# A nanobody interface on the ATP synthase delta/epsilon N-terminal domain

A glutamine, able to both donate and accept hydrogen bonds, lies beside an aromatic and aliphatic patch on the strands of the target, an ATP synthase F1 complex delta/epsilon subunit N-terminal domain-containing protein from Candidatus Beckwithbacteria. The binder is a 117-residue nanobody. All structures and binding effects are computed, and none is measured experimentally.

Target sequence: MAEDKSKLHLIIVDPDKIIYEGDALRVFAPGKIAELALLPQHTPLYSELTAGTIKVEEVSGGNQEFKIDGGVAKIQNNELHILIGF

Starting nanobody: QVQLAESGGGLVQPGGSLRLSCSASGGTDGITTMGWYRQAPGKQRELVASIFRGRRKYTNYADSVKGRFTISRDNVEKRVYLEMNNLKPEDTAVYYCNAKKRRDDYWGQGTQVTVSS

In silico complex, binder last:
Amino acid sequence: MAEDKSKLHLIIVDPDKIIYEGDALRVFAPGKIAELALLPQHTPLYSELTAGTIKVEEVSGGNQEFKIDGGVAKIQNNELHILIGF
Amino acid sequence: QVQLAESGGGLVQPGGSLRLSCSASGGTDGITTMGWYRQAPGKQRELVASIFRGRRKYTNYADSVKGRFTISRDNVEKRVYLEMNNLKPEDTAVYYCNAKKRRDDYWGQGTQVTVSS
């Protein structure tokens, strides 16, 4: 299967449902020490998030923002999963 | 196959108002995000406003439209609305409805909004 290395598959979920799913060029998330810049081909990372804003640069040309009170981010193999809302 | 149909565009004077509507049909289960994007001649398509399923605090607006535009969603009829107030010439563009499902973006054909004296 061909692998598109120029974009991330982003899924943001809360305990109830998927809030956002789509392809992104770049995602910023509020890490505990510093803001994380999450790009395609990022090395595997598992990180707690603090209160702040997730910023998504969409492949479709938009910029989405999600204010959060905290969460967890996991990126691996161009898959970025963010759990929030707890 | 999600199908989106927009309406409500037109010509309006500066300071005027318009209400855009978009209806979704066909395979609408699993749509997470609906929103409005716009594209002016010679510019890239940009996000205007988006609304997510569930909680009301999950709306986004471009800085250029905050305070003037309001997005809302009627989940019963699978419709999204954009109330545009205090319109300015720089709001002139083709406005596209968007729905996100899985990794796919679905787009309407666009509705022209022209703000001119």

Numbering runs sequentially along each chain and follows no antibody scheme. Each variant is made from, and compared with, the best design so far, called the template.

## The CDR loops along the target's strands

F52H, in CDR2, gives a large predicted gain and becomes the template. The binder's Phe52 rests against target Ile19, Tyr20, Gln64 and Phe66; histidine keeps both aromatic contacts and hydrogen-bonds to Gln64. Binder Asn60 gives up its own bond to that glutamine, while binder Tyr58 reaches target Phe66. A ring with polar atoms plausibly suits this mixed surface.

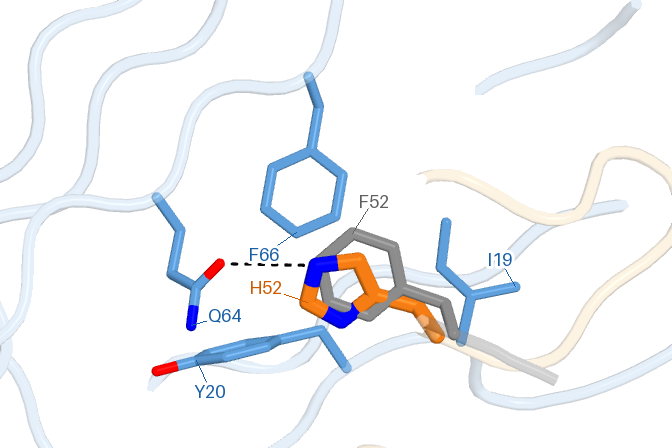
F52H, with the old side chain in gray, the new one in orange, and target Ile19, Tyr20, Gln64 and Phe66 in blue. Each close-up shows one of several predicted models, with close polar atoms joined by dashes; the text follows the consensus of the predictions, so the two can differ.

T33Q, in CDR1, ranks far worse. Threonine only grazes target Ile19 and Tyr20, whereas glutamine hydrogen-bonds to target Gln64. Binder Arg103 gains a salt bridge to target Glu79, and binder Tyr58 leaves target Ile84. With binder Ser50 and His52 already bonded to Gln64, another partner may crowd it.

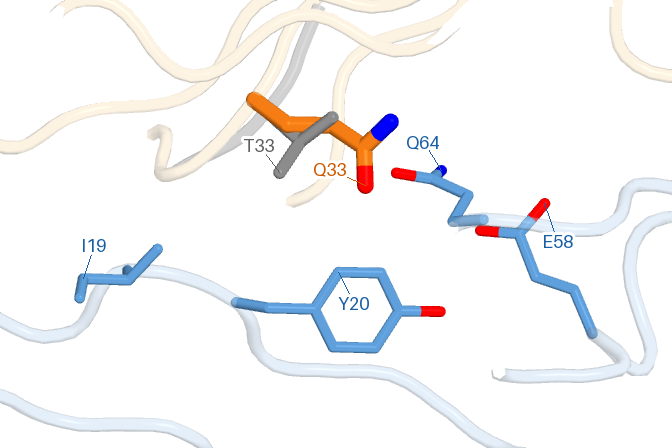
T33Q with target Ile19, Tyr20, Glu58 and Gln64.

R102G, in CDR3, leaves the prediction about level and is not retained. Arginine forms a salt bridge with target Glu21, while glycine merely brushes Glu21 and Gly22, so the bridge appears to contribute little.

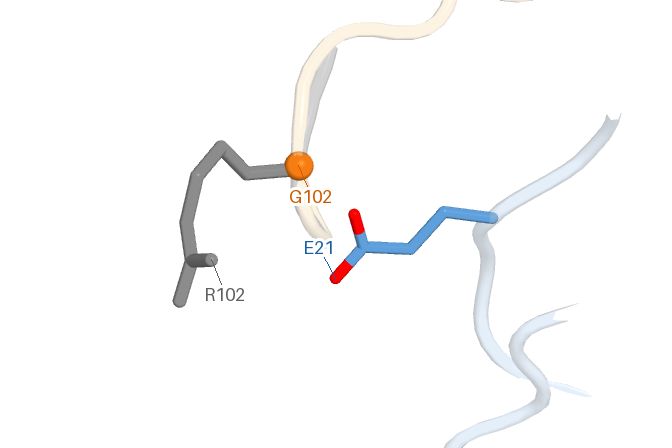
R102G beside target Glu21.

R53Y with R102Y comes out far behind in the prediction. In the template, binder Arg53 lies against target Lys17 and bonds to the backbone of target Ile18. The variant cannot be placed reliably, so its contacts are unknown. The bridge from Arg102 seems dispensable, which points to the loss of Arg53 or the bulk of either tyrosine.

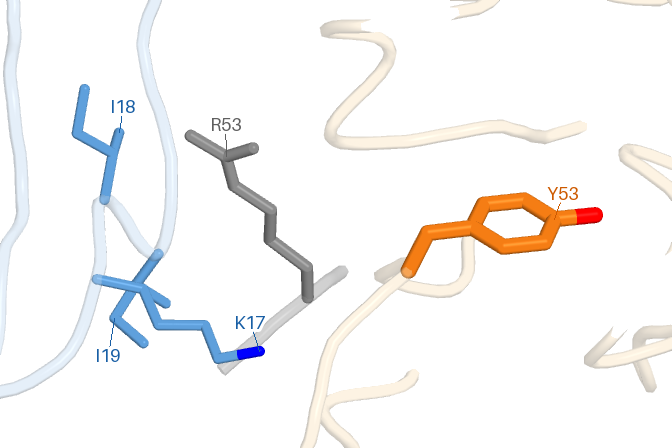
R53Y with target Lys17, Ile18 and Ile19.

## CDR2 and the surface around target Gln64

H52K with G54F is predicted to weaken binding greatly. The pair removes the ring that meets target Tyr20, Gln64 and Phe66, and adds bulk where glycine skims target Asp14, Lys17 and Ile19. No dependable model of the complex emerges, and either substitution could be responsible.

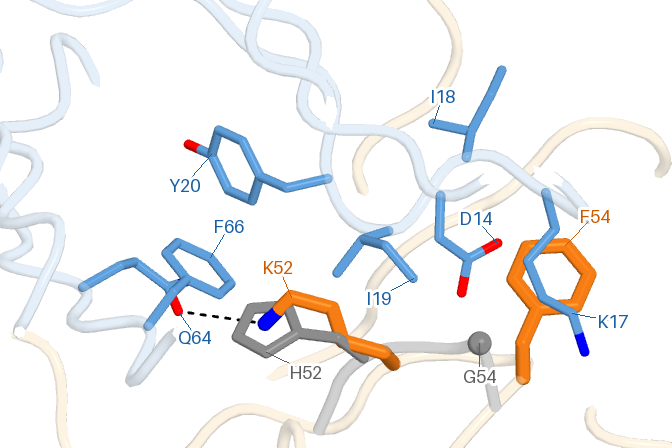
H52K and G54F with target residues including Lys17, Ile19, Tyr20, Gln64 and Phe66.

S50T with H52N ranks about the same, and the template stands. Binder Thr50 keeps serine's hydrogen bond to target Gln64, while Asn52 trades the histidine's contacts for packing against target Ile19. Binder Thr32 and Thr33 gain bonds to the target backbone as Arg53 loses one, so gains and losses may cancel.

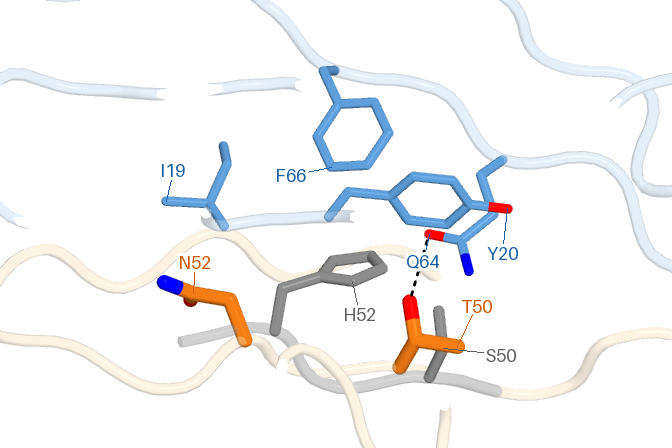
H52N and S50T with target Ile19, Tyr20, Gln64 and Phe66.

T32D, S50D and R55H together produce a large predicted loss. In the template, binder Thr32 touches target Ile18, binder Ser50 bonds to target Gln64, and binder Arg55 engages target Asp14, Pro15 and Asp16, with a salt bridge to the last. The new binding mode is uncertain, but added carboxylates may be costly near a hydrophobic patch bordered by acids.

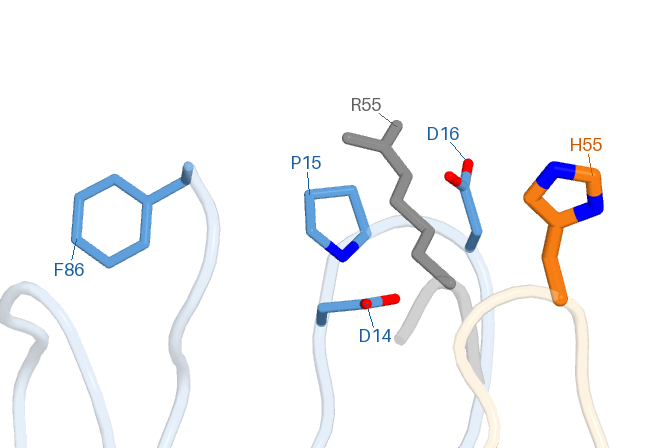
R55H with target Asp14, Pro15, Asp16 and Phe86.

## The flanking CDR positions

The combination of T32E, T33W and R103I is far inferior by the score. Binder Glu32 scarcely reaches target Ile18, and Ile103 exchanges arginine's contacts with target His9 and Asp23 for packing against target Glu21. Binder Trp33 gains target Phe66 and a bond to the Ile19 backbone, but His52 loses target Tyr20, Gln64 and Phe66, suggesting that the indole displaces it.

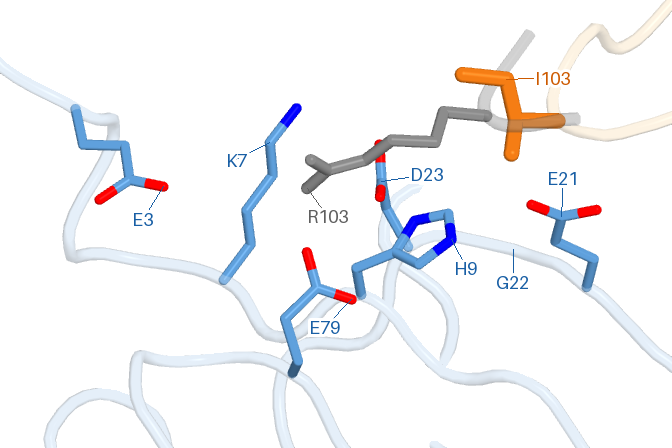
R103I with target residues including His9, Glu21, Asp23 and Glu79.

G54S, R102G and D105T together come out ahead in the prediction, and all three enter the template. The new residues make only glancing contacts, and the bridge to target Glu21 is gone. Binder His52 shifts from target Tyr20, Gln64 and Phe66 onto Ile19 and bonds to the Ile18 backbone, while binder Tyr37 meets target Ser60. The gain may come from this rearrangement, and no single substitution can be credited.

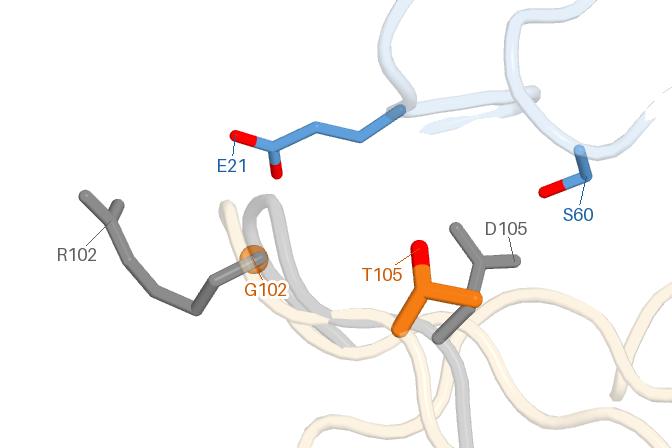
R102G and D105T with target Glu21 and Ser60.

S50H with R55Q ranks far worse. It replaces the small hydroxyl bonded to target Gln64 and the arginine now bridging target Asp14 and Asp16. Histidine may be too large at position 50, although the complex is too uncertain to show this.

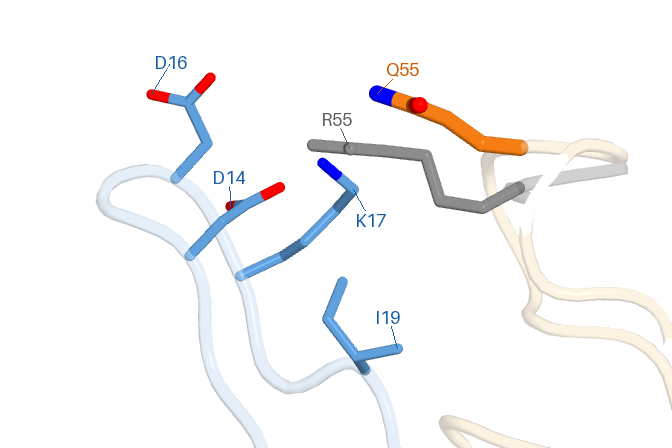
R55Q with target Asp14, Asp16, Lys17 and Ile19.

A large predicted loss follows T32I with K100Y. Binder Thr32 rests on target Ile18, and binder Lys100 lies along target Tyr20, pairs with Glu58 and bonds to Ser60. The variant has no trustworthy placement. Tyrosine cannot supply lysine's charge, a plausible cause that remains entangled with the change at position 32.

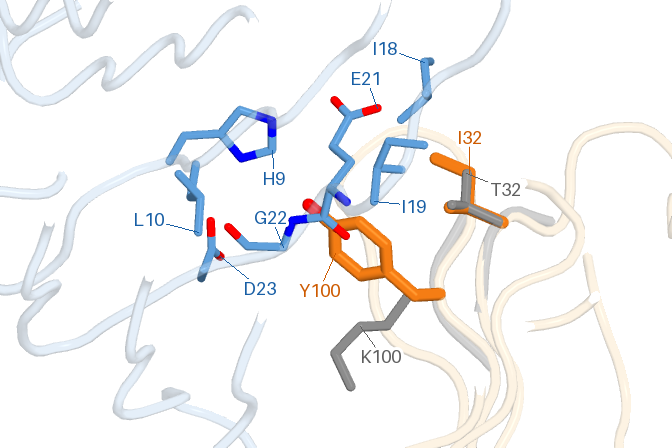
K100Y and T32I laid onto the template's pose, with target residues including His9, Ile18, Ile19 and Glu21.

T33Y, H52L and K57G together fall far behind in the prediction. Binder Thr33 and Lys57 make only faint contacts in the template, and the new contacts cannot be assigned. Leucine cannot reproduce histidine's side-chain bond to the backbone of target Ile18, and tyrosine may crowd position 33.

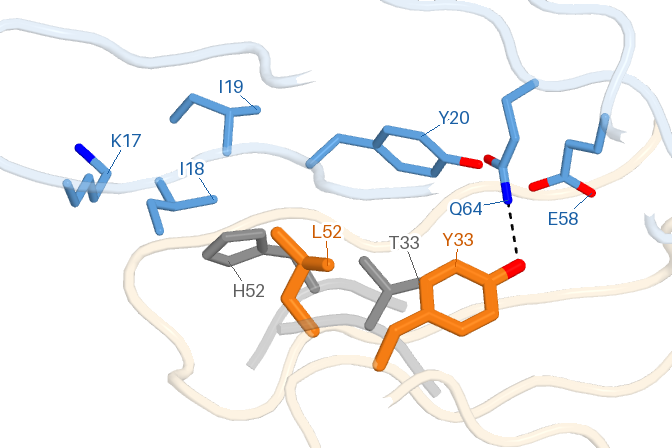
H52L and T33Y with target residues including Ile18, Ile19, Tyr20 and Gln64.

## Contacts at target His9 and Ile18

R103K is predicted to weaken binding sharply. Like arginine, lysine lies against target His9 and forms a salt bridge with target Glu79, so the local contacts do not explain the result. Farther away, binder His52 loses its bond to the target Ile18 backbone and resumes its earlier contacts, and binder Arg55 no longer rests on target Lys17.

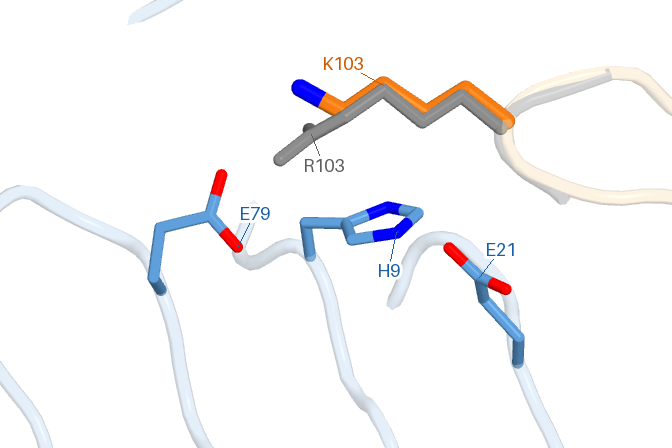
R103K with target His9, Glu21 and Glu79.

T32M is far inferior by the score. Methionine still touches target Ile18, but binder His52 moves from target Ile18 and Ile19 to Tyr20, and binder Arg55 again leaves target Lys17. The longer side chain may disturb the seating of neighbouring CDR2.

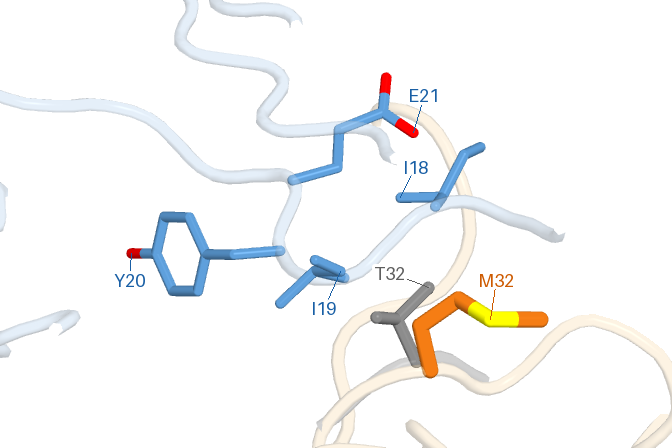
T32M with target Ile18, Ile19, Tyr20 and Glu21.

## The span from target Lys17 to Gln64

S50L with H52W gives a large predicted loss. The pair replaces the side chains bonded to target Gln64 and the Ile18 backbone with larger, more hydrophobic ones. No reliable arrangement is found, so crowding and lost hydrogen bonds remain inferences.

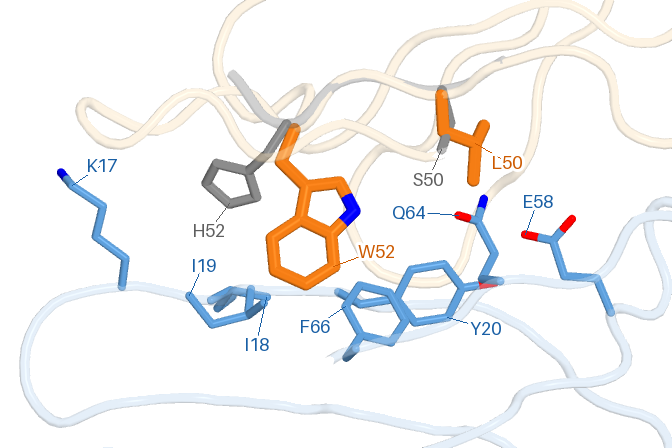
H52W and S50L laid onto the template's pose, with target residues including Ile18, Ile19, Gln64 and Phe66.

S50T, S54E and G102N together rank far worse. Binder Thr50 keeps the bond to target Gln64, Glu54 turns a faint contact with target Lys17 into a salt bridge, and Asn102 stays peripheral. Meanwhile, binder Asn60 loses its packing against target Glu65, and binder Lys100 its bond to target Ser60. These modest changes do not clearly account for so large a drop.

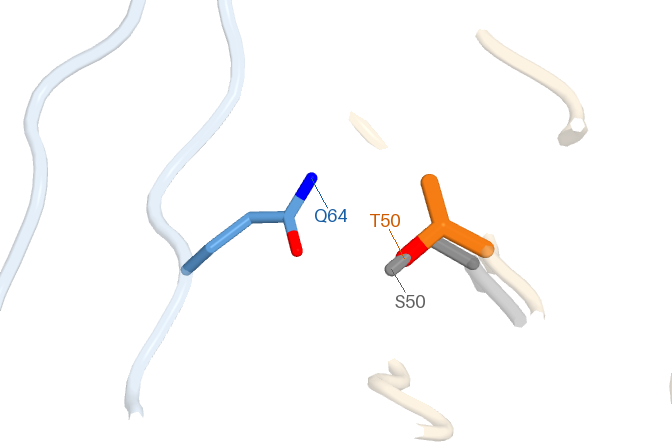
S50T beside target Gln64.

T33Q with R55D is predicted to strengthen binding and becomes the template. Binder Gln33 lies against target Tyr20 and bonds to Gln64, while Asp55 exchanges arginine's bridges to target Asp14 and Asp16 for one to Lys17. Binder His52 and Tyr58 also close onto that lysine. T33Q alone ranks far worse on the earlier template; it may fit here because His52 no longer bonds to target Gln64, or R55D may supply the gain.

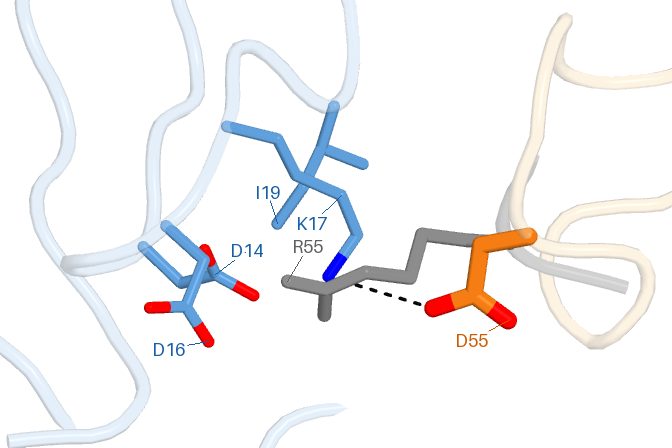
R55D with target Asp14, Asp16, Lys17 and Ile19.

## The whole interface

The best design carries T33Q, F52H, G54S, R55D, R102G and D105T, and ranks far better than the starting nanobody, with a confidently predicted interface.

Final sequence: QVQLAESGGGLVQPGGSLRLSCSASGGTDGITQMGWYRQAPGKQRELVASIHRSDRKYTNYADSVKGRFTISRDNVEKRVYLEMNNLKPEDTAVYYCNAKKGRDTYWGQGTQVTVSS

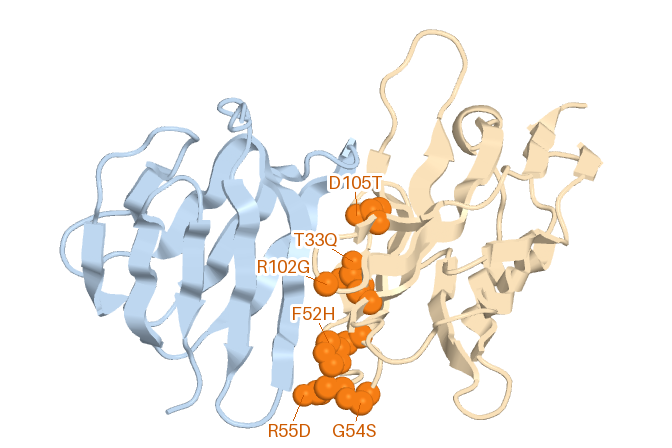
The final complex, with the target in pale blue, the binder in pale orange, and side chains that differ from the start as orange spheres.

At the centre, the predictions favor polar binder side chains of modest size: a small hydroxyl at position 50 for target Gln64, and histidine at 52 to pack on target Ile19 and bond to the Ile18 backbone. Asparagine at 52 is tolerated alongside Thr50 on an earlier template. Threonine is preferred at 32, against target Ile18, and Gln33 is favored only in the later template, together with Asp55 facing target Lys17.

Around this centre, the favored design keeps binder Lys100 for target Tyr20 and Glu58, and binder Arg103, which lysine does not replace, for target His9 and Glu79. Binder Tyr58 covers target Ile19 and Phe66, and framework residues hold the stretch from target Glu58 to Glu65. Binder position 102 needs no side chain. The predictions discourage bulky residues at binder positions 32, 33, 50 and 52, although most of that evidence comes from combined substitutions, and they do not reliably reward an added hydrogen bond or salt bridge when contacts elsewhere are lost.